Antibody Fv designs against a YopX family protein

The target is a YopX family protein from Bacillales, and the sequence shown may be a single domain of it. Its binding site consists mostly of loops, with a few adjoining strand residues.

Target sequence: MLTQYTGLKDKYGVEIYESDIALDPNKNIKGVICYDCHQARYKFVPLSLYHSNAGDGGWSGFELNVNRRLPEVIGNIYQNPDLLEEAR

Starting Fv: VH: QVQLVESGGGVVQPGRSLRLSCAASGFTLSDYEMHWVRQAPGKGLEWVAVMGRFNGRQDYVDSVKGRFTISRDNSKNTLYLQMNRLRAEDTAVYYCARDGEDDSPDFFSDYDGYMDVWGQGTTVTVSS VL: DIQMTQSPSSLSASVGDRVTITCRASQGIGDYLGWYQQKPGKAPKRLIYAADKLDSGVPSRFSGSGSGTEFTLTISSVQPEDFVTYYCLQDDYFPQTFGGGTKVEIK

The predicted pose of the binder on its target:
């Protein structure tokens, strides 16, 4: 499976790719790294918003911003589908 | 009550090994970024190692790479620091610390790193 | 690695004085800087996070400022319990690094 590199690395130096599952830098909240085609940017999309997405190429979420801490990669949707379960 | 308690310190000869423990209570260790920080006698604080949340990614200060290993046993809710090939310069009080959680309602808040819970420290003395 | 240069290494003050402690980072770290207080024989306690945000329960006489490479901790009116040691910490990059510390002594 081929996913797009965002050009960004998390705090541990792990490259962040589209479809990665990651943690909010400050909270134990999981999200998926998605490319928003409407706004032309990568976003951290919390799981609740990921699962409720309309499928039109737009994503409700938070833009990845090099001026703030980036999310921490913990897996991806293809290799770690169990991480998509909302265990809160 | 949230608490961290270190143990396993002692006096050892150079070249020997020691394992420090940090028992956590009142929270789940794997939900938090955990750190070891040390302080040599009469000196300042030095960051030593980190164990990341969930996946347990690790990093170390260069002076201990290859000699120290941070690890976690989730069933015992305990963080460890395995210290091999100890040197005189490793003599210090060793603290474990939890990087705090942001209690703001907003995602990606401005809240940044927060070692909000520290243990009391355990003393390691490396001397011949 | 980011070097944190903290100054002064010690200072003397009287109760009620304004005290200023400075940290300089060897490269830009945004606002990823914390200030810690350590009493003798105790673990450190964080006072300030994100350069200028006061932790819960910390007296308002403490304040932080700065961004990028220059940061300041200010105690507006030093109290008897403040004559202890202070450290800055950058947590933008691993390895995280502390400043060398500032001991605030009673005059």
């Amino acid at each position: 499976m081929l996913t797009q590199y965002t050009g960004l690395k998390d705090k541990y130096g792990v490259e962040i790719y589209e479809s990665d599952i990651a943690l909010d830098p400050n909270k134990n909240i999981k999200g998926v790294i998605c490319y928003d085609c409407h706004q032309a940017r990568y976003k951290f999309v919390p799981l609740s918003l990921y699962h409720s997405n309309a499928g039109d190429g737009g994503w409700s979420g938070f833009e990845l911003n090099v001026n703030r801490r980036l999310p921490e990669v913990i897996g991806n949707i293809y290799q770690n589908p169990d991480l998509l379960e909302e265990a809160r | 009550q949230v608490q961290l308690v270190e143990s396993g310190g002692g006096v050892v000869q150079p070249g020997r090994s020691l394992r420090l423990s940090c028992a956590a209570s009142g929270f789940t260790l794997s939900d938090y970024e955990m750190h070891w920080v040390r302080q040599a006698p009469g000196k300042g604080l030095e960051w030593v190692a980190v164990m990341g949340r969930f996946n347990g990614r690790q990093d170390y200060v260069d002076s201990v790479k290859g000699r120290f290993t941070i690890s976690r046993d989730n069933s015992k809710n305990t963080l460890y620091l395995q210290m091999n090939r100890l040197r005189a310069e490793d003599t210090a009080v060793y603290y474990c610390a939890r990087d705090g959680e942001d209690d703001s309602p907003d995602f990606f808040s401005d809240y940044d790193g927060y070692m909000d819970v520290w243990g009391q420290g355990t003393t390691v003395t490396v001397s011949s | 690695d980011i070097q944190m240069t903290q100054s002064p290494s010690s200072l003397s003050a009287s109760v009620g004085d304004r005290v200023t402690i400075t940290c300089r980072a060897s490269q830009g770290i945004g606002d990823y800087l914390g200030w810690y207080q350590q009493k003798p024989g105790k673990a450190p306690k964080r006072l300030i996070y994100a350069a200028d945000k006061l932790d819960s329960g910390v007296p308002s006489r403490f304040s932080g400022s700065g961004s990028g490479t220059e940061f300041t901790l200010t105690i507006s009116s030093v109290q008897p319990e403040d004559f202890v040691t202070y450290y800055c910490l950058q947590d933008d990059y691993f390895p995280q690094t502390f400043g060398g510390g500032t001991k605030v002594e009673i005059k």

Heavy- and light-chain residues carry the prefixes H: and L:, and target residues have none. Numbering is sequential along each chain. All structures are predicted, and every binding outcome is computed from their interfaces rather than measured. Each design is compared with the template, the best design so far, which is initially the starting Fv.

Design 1. The replacements are H:tyrosine 114 to methionine in CDR-H3 and L:tyrosine 93 to arginine in CDR-L3. Neither tyrosine touches the target consistently. The pair is predicted to boost binding and becomes the template. The new residues also lack lasting contacts, and H:Asn55 loses its hydrogen bond to the Ile74 backbone, so the contacts do not explain the gain.

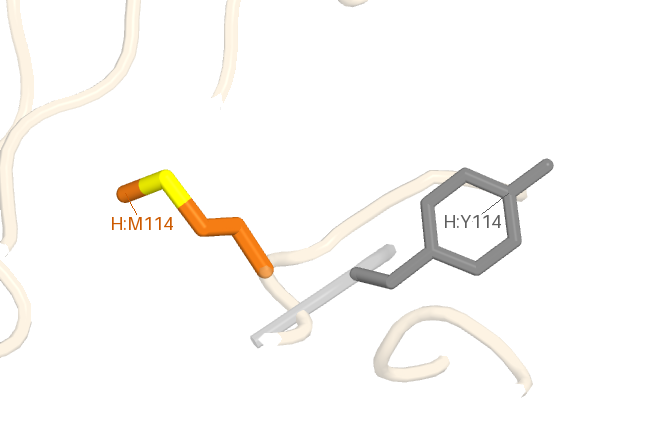
H:Tyr114 to methionine, with the old side chain gray and the new one orange; target residues, blue in the close-ups, are too distant to appear here. Each close-up shows one of several predicted models, with close polar atoms joined by dashes; a bond that most other predictions lack is treated as absent in the text.

Design 2. This design changes H:phenylalanine 107 to asparagine, L:tyrosine 32 to tryptophan and L:phenylalanine 94 to tyrosine. H:Phe107 lies against Ile29, Pro46 and Phe62, L:Tyr32 hydrogen-bonds to the Arg69 backbone, and L:Phe94 rests on Lys11 and Tyr12. The combination is predicted to diminish binding greatly. No reliable complex emerges. Polar asparagine plausibly suits the hydrophobic patch poorly, although the other replacements may contribute.

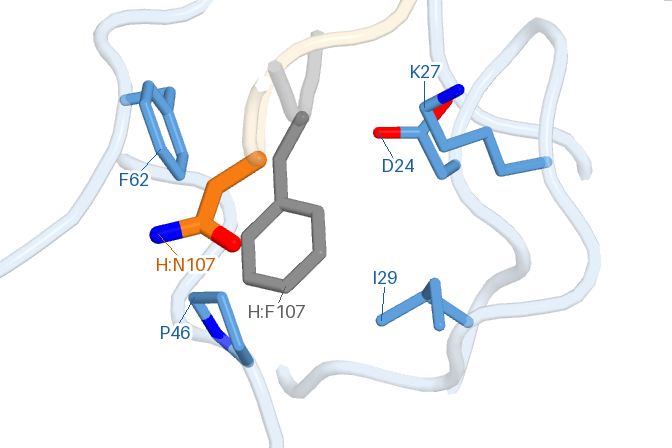
H:Phe107 to asparagine, overlaid on the template's pose near Ile29, Pro46 and Phe62.

Design 3. Here the replacements are H:asparagine 55 to leucine, H:aspartate 106 to glutamine and H:phenylalanine 108 to tyrosine. H:Asn55 in CDR-H2 rests on Ile74, and H:Asp106 grazes Lys27. H:Phe108 contacts Pro25, Phe44, Phe62 and Pro71, with its backbone hydrogen-bonded to Asp24 and Arg68. Together they are predicted to boost binding, and all are carried into the template. H:Leu55 stays on Ile74, H:Gln106 remains peripheral, and H:Phe54 gains Lys30. H:Tyr108 keeps its predecessor's partners except Phe44 and Arg68. Leucine may match nonpolar Ile74 better, but its contribution is not isolated.

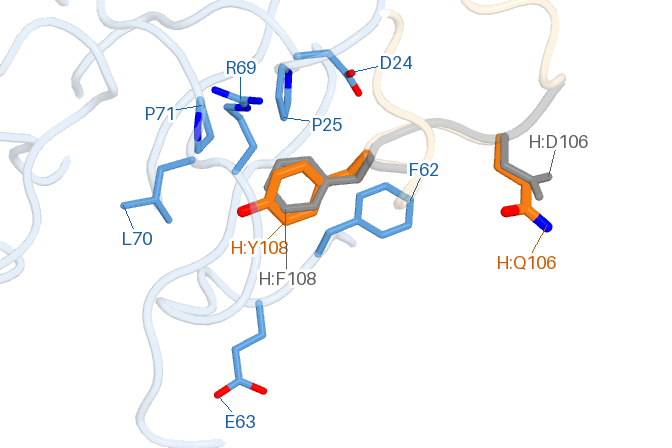
H:Phe108 to tyrosine and H:Asp106 to glutamine, with Asp24, Pro25, Phe62 and Pro71.

Design 4. H:glycine 52 to phenylalanine is paired with H:serine 104 to glutamine. The glycine just reaches Tyr12, and the serine's backbone hydrogen-bonds to Lys27. The pair is predicted to diminish binding sharply, and the Fv cannot be placed reliably. There may be no room for a ring beside Tyr12, or glutamine may disturb CDR-H3.

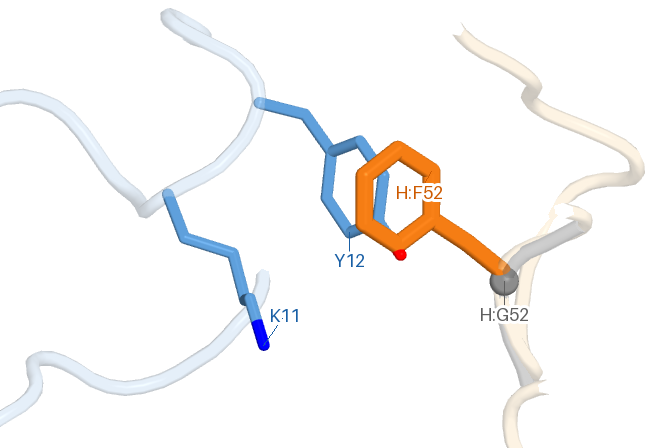
H:Gly52 to phenylalanine, overlaid on the template's pose beside Lys11 and Tyr12.

Design 5. The changes are H:leucine 55 to arginine, H:phenylalanine 107 to isoleucine and H:aspartate 112 to tyrosine. The first two residues cover Ile74 and the Ile29 patch, respectively, while the aspartate forms a salt bridge with Arg69. This set is predicted to diminish binding. H:Arg55 keeps Ile74 and hydrogen-bonds to its backbone, and H:Ile107 retains the patch, but H:Tyr112 only brushes Asn26 and Arg69. The lost charge pair is the most evident candidate cause.

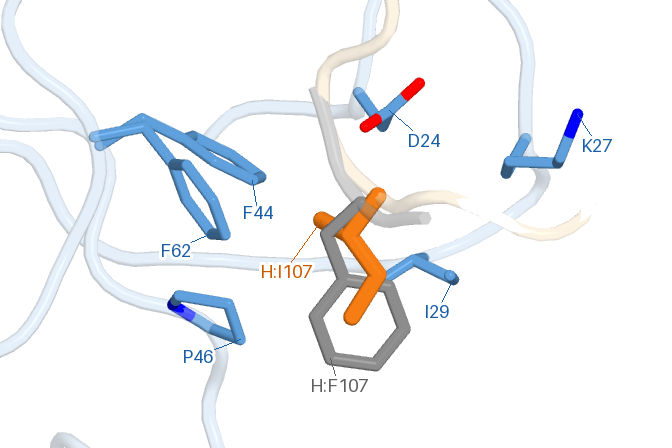
H:Phe107 to isoleucine, with Ile29, Phe44, Pro46 and Phe62.

Design 6. This design combines H:aspartate 31 to isoleucine, H:phenylalanine 54 to valine and H:leucine 55 to phenylalanine. H:Asp31 in CDR-H1 contacts Asn28 and hydrogen-bonds to it through its backbone. H:Phe54 spans Lys30 and Ile74 beside H:Leu55. The replacements are predicted to diminish binding substantially. H:Ile31 loses the hydrogen bond, and H:Val54 merely grazes Leu23. H:Phe55 reaches both Ile74 and Leu83, which apparently does not compensate.

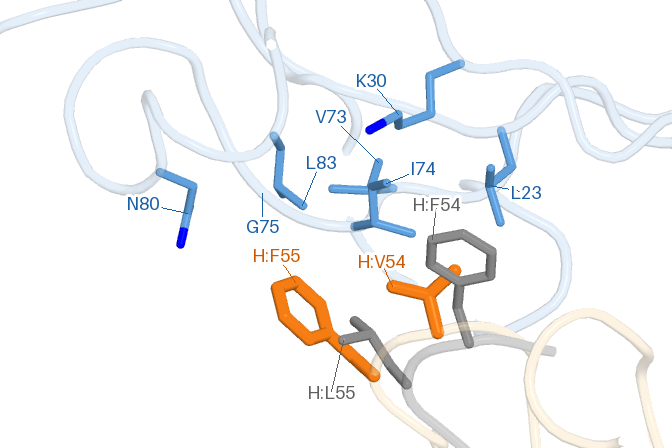
H:Phe54 to valine and H:Leu55 to phenylalanine, with Leu23, Lys30, Ile74 and Leu83.

Design 7. H:tyrosine 111 to proline accompanies L:phenylalanine 94 to asparagine. The tyrosine's backbone hydrogen-bonds to Asn26, and the phenylalanine covers Lys11 and Tyr12. These changes are predicted to diminish binding greatly. Both new residues make only glancing contact, although the H:Asp110 backbone now bonds to Asn26. Proline has no amide hydrogen to donate and asparagine offers little nonpolar surface, so either could be responsible.

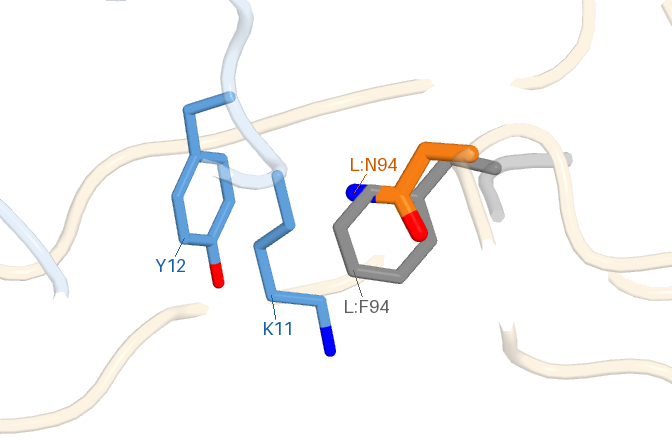
L:Phe94 to asparagine, beside Lys11 and Tyr12.

Design 8. The replacements are H:phenylalanine 54 to tyrosine, H:tyrosine 108 to aspartate and L:aspartate 92 to tyrosine. The original residues respectively span Lys30 and Ile74, lie against Pro25, Phe62 and Pro71, and skim Arg69. The design is predicted to diminish binding heavily. H:Tyr54 shifts to Leu23, H:Asp108 loses sustained contact, and L:Tyr92 stays marginal, while L:Tyr32 gains Arg68. A carboxylate is probably a poor substitute for a ring among prolines and phenylalanine.

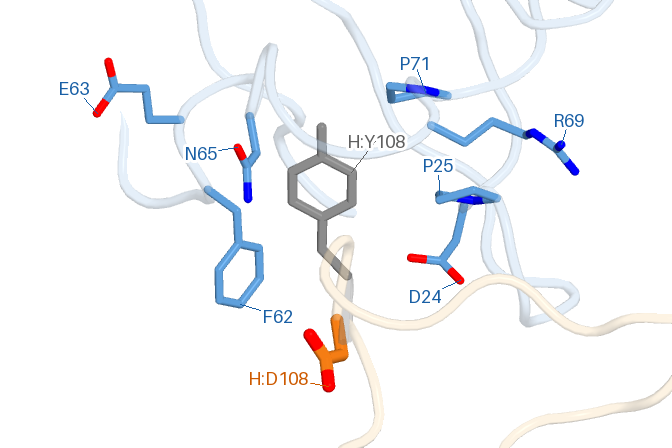
H:Tyr108 to aspartate, with Asp24, Pro25, Phe62 and Pro71.

Design 9. This design makes H:leucine 55 to phenylalanine, H:aspartate 110 to tyrosine and L:tyrosine 32 to tryptophan. The leucine contacts Ile74, the aspartate pairs with Arg68, and the tyrosine hydrogen-bonds to the Arg69 backbone. The larger side chains are predicted to diminish binding by a wide margin. H:Phe55 adds Leu83, H:Tyr110 rests on Arg68, and L:Trp32 touches both arginines, but the salt bridge and hydrogen bond disappear. H:Phe54 loses Lys30 and H:Tyr111 its bond to Asn26, while H:Asp112 gains a salt bridge with Lys11. Added bulk seems not to repay the lost polar interactions.

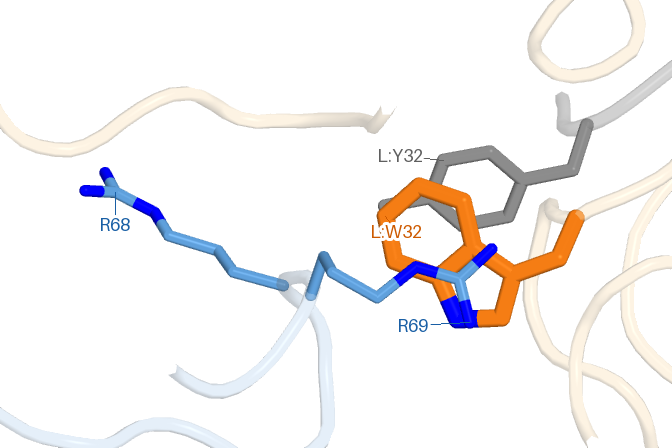
L:Tyr32 to tryptophan, beside Arg68 and Arg69.

Design 10. The changes are H:arginine 57 to glycine, H:tyrosine 108 to asparagine and H:tyrosine 111 to isoleucine. The arginine lies across Tyr12 and Val14, H:Tyr108 occupies the Pro25 patch, and the H:Tyr111 backbone bonds to Asn26. The combination is predicted to diminish binding severely, leaving no dependable binding geometry. Stripping large side chains from separate parts of the interface probably removes too much buried surface.

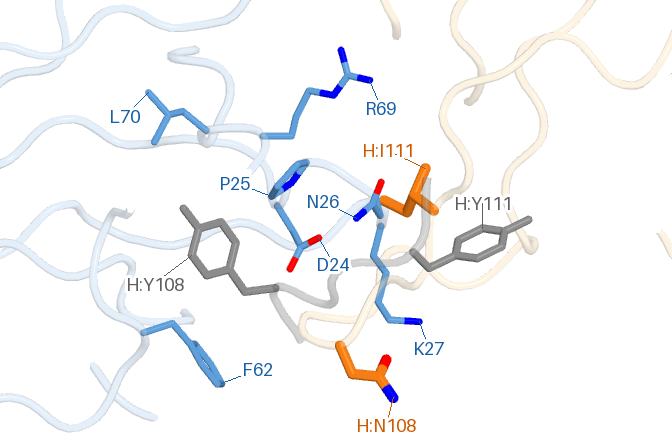
H:Tyr108 to asparagine and H:Tyr111 to isoleucine, overlaid on the template's pose near Pro25, Asn26 and Phe62.

Design 11. H:glutamate 33 to aspartate is paired with H:aspartate 102 to lysine. H:Glu33 forms a salt bridge with Lys11 and a hydrogen bond with Tyr12, close to the similarly charged Glu72. H:Asp102 contacts Asn26 and pairs with Lys27. The pair is predicted to diminish binding greatly, and its placement is uncertain. Lysine would be expected to repel Lys27, and the shorter acid may fall short of Tyr12.

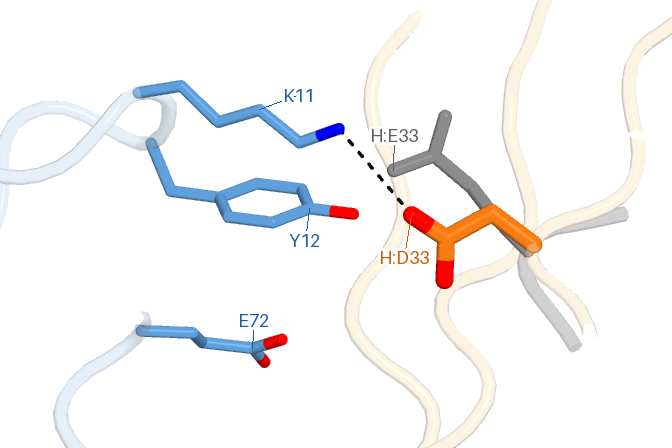
H:Glu33 to aspartate, with Lys11, Tyr12 and Glu72.

Design 12. Both replacements lie in CDR-H2: H:phenylalanine 54 to glutamine, at Lys30 and Ile74, and H:arginine 57 to phenylalanine, at Tyr12 and Val14. They are predicted to diminish binding sharply. H:Gln54 contacts Leu23 instead, and H:Phe57 keeps only Tyr12. H:Glu33 settles against Tyr12, but H:Asp31 loses its bond to Asn28 and H:Phe107 loses Ile29. The disturbance appears to spread beyond the altered loop.

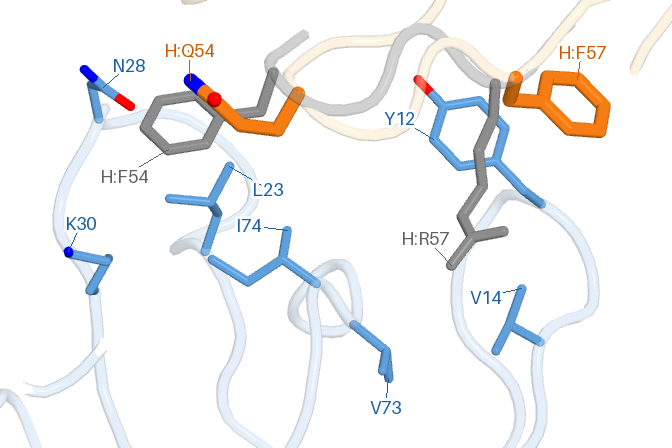
H:Phe54 to glutamine and H:Arg57 to phenylalanine, with Tyr12, Val14, Leu23, Lys30 and Ile74.

Design 13. This design combines H:aspartate 31 to serine, H:arginine 53 to leucine and L:aspartate 92 to serine. The aspartates contact Asn28 and skim Arg69, respectively. H:Arg53 rests on Leu23, hydrogen-bonds to the Asp24 and Lys27 backbones, and pairs with Glu72. The set is predicted to diminish binding substantially, with no trustworthy arrangement of the complex. Leucine cannot reproduce the arginine's polar network, making it the likeliest cause.

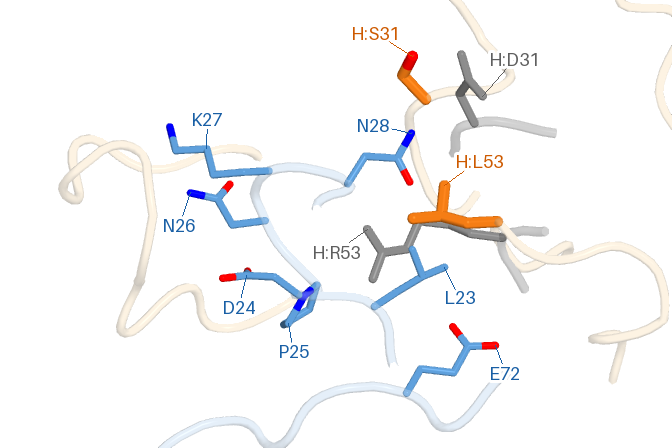
H:Arg53 to leucine and H:Asp31 to serine, with Leu23, Asp24, Lys27, Asn28 and Glu72.

Design 14. The replacements are H:phenylalanine 54 to glycine, H:phenylalanine 107 to tyrosine and L:aspartate 91 to serine. The rings cover Lys30 and Ile74 and the Ile29 patch, respectively. L:Asp91 holds Arg69 through a salt bridge and its own backbone. The changes are predicted to diminish binding greatly, and the binding mode is unresolved. Losing a ring and a charge together could account for this, so the tyrosine's effect remains unknown.

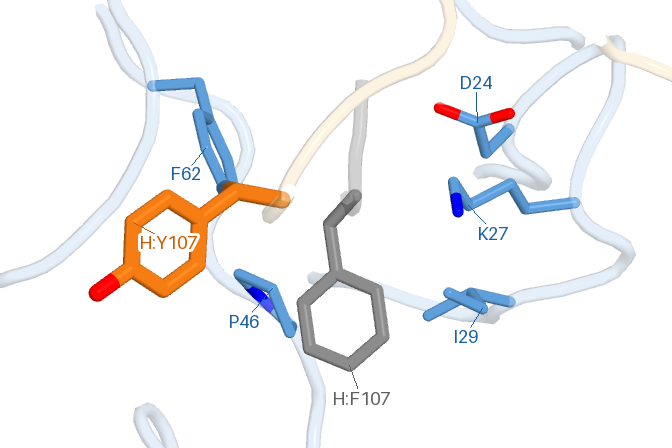
H:Phe107 to tyrosine, with Ile29, Pro46 and Phe62.

Design 15. Here the changes are H:glutamate 33 to aspartate, H:phenylalanine 54 to tryptophan and H:proline 105 to glutamine. The glutamate engages Lys11 and Tyr12, the phenylalanine spans Lys30 and Ile74, and the proline grazes Lys27. Together they are predicted to diminish binding heavily. H:Trp54 keeps its partners, adds Leu23 and hydrogen-bonds to Asn28. H:Asp33 retains Lys11 and stays near Glu72 but loses Tyr12, while H:Gln105 makes no lasting contact. The missing Tyr12 bond or a more flexible CDR-H3 may outweigh the added contacts.

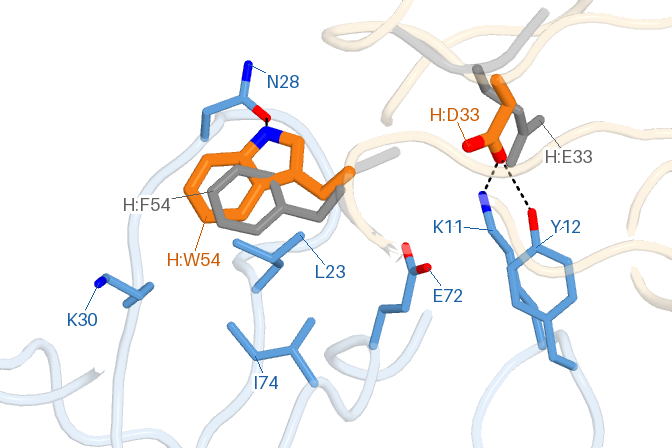
H:Phe54 to tryptophan and H:Glu33 to aspartate, with Lys11, Tyr12, Asn28, Lys30 and Ile74.

Design 16. H:aspartate 31 to threonine, at Asn28, accompanies H:phenylalanine 54 to serine, at Lys30 and Ile74. The pair is predicted to diminish binding by a large margin. H:Thr31 keeps only the backbone hydrogen bond, and H:Ser54 just reaches Leu23. The H:Gln106 backbone bonds to Lys27 and H:Glu33 no longer crowds Glu72, but these gains seem insufficient to offset the missing ring.

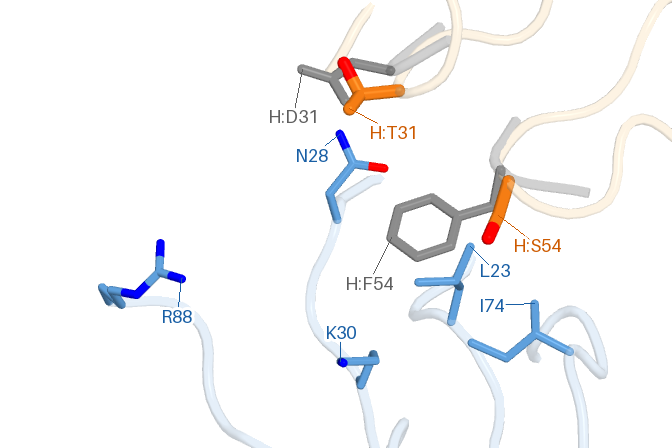
H:Phe54 to serine and H:Asp31 to threonine, with Leu23, Asn28, Lys30 and Ile74.

Design 17. This design makes H:phenylalanine 54 to methionine, H:arginine 57 to lysine and H:proline 105 to arginine. The original residues respectively contact Lys30 and Ile74, cover Tyr12 and Val14, and graze Lys27. The combination is predicted to diminish binding sharply. H:Met54 shifts to Leu23. H:Lys57 keeps Tyr12, loses Val14, and bonds to Asp10 and the Val73 backbone. H:Arg105 approaches Arg68, while H:Asp102, H:Ser104 and H:Tyr111 lose interactions with Asn26 or Lys27. Repulsion between the arginines may displace CDR-H3.

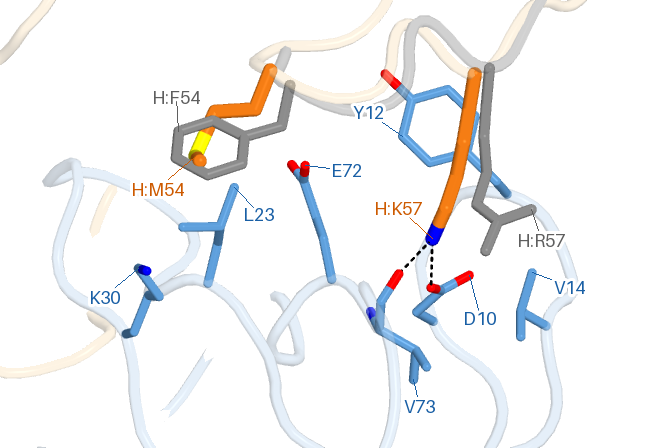
H:Arg57 to lysine and H:Phe54 to methionine, with Asp10, Tyr12, Leu23, Lys30 and Val73.

Design 3 is the best overall, carrying H:Leu55, H:Gln106, H:Tyr108, H:Met114 and L:Arg93. Relative to the starting Fv, it is predicted to boost binding greatly, although its modelled interface is only moderately confident.

Final Fv: VH: QVQLVESGGGVVQPGRSLRLSCAASGFTLSDYEMHWVRQAPGKGLEWVAVMGRFLGRQDYVDSVKGRFTISRDNSKNTLYLQMNRLRAEDTAVYYCARDGEDDSPQFYSDYDGMMDVWGQGTTVTVSS VL: DIQMTQSPSSLSASVGDRVTITCRASQGIGDYLGWYQQKPGKAPKRLIYAADKLDSGVPSRFSGSGSGTEFTLTISSVQPEDFVTYYCLQDDRFPQTFGGGTKVEIK

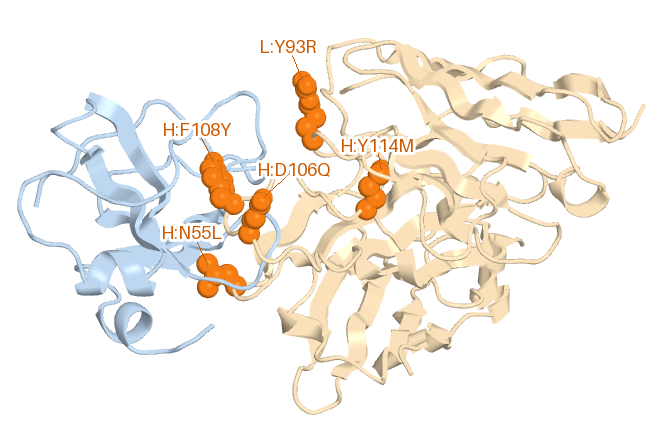
The final complex, with the target pale blue, the binder pale orange and side chains that differ from the start as orange spheres.

Because every design combines replacements, preferences at individual positions are inferences. The predictions favor aromatic side chains at H:107 and H:108 against Ile29, Pro46, Phe62, Pro25 and Pro71, and at L:94 against Lys11 and Tyr12. Near Ile74 they favor H:Leu55 beside H:Phe54, and every design that replaces this phenylalanine fares much worse.

Around these contacts, the predictions favor complementary charges: H:Arg53 for Glu72, H:Glu33 for Lys11, H:Asp102 for Lys27, H:Asp110 for Arg68, and H:Asp112 and L:Asp91 for Arg69. They also favor keeping H:Arg57 across Tyr12 and Val14, L:Tyr32 at Arg69, and the binder's backbone hydrogen bonds to Asp24, Asn26, Lys27 and Asn28. They disfavor small polar residues on the hydrophobic patches, positive charge near Lys27 or Arg68, bulk at H:52, proline at H:111, and larger rings gained at the cost of salt bridges or hydrogen bonds.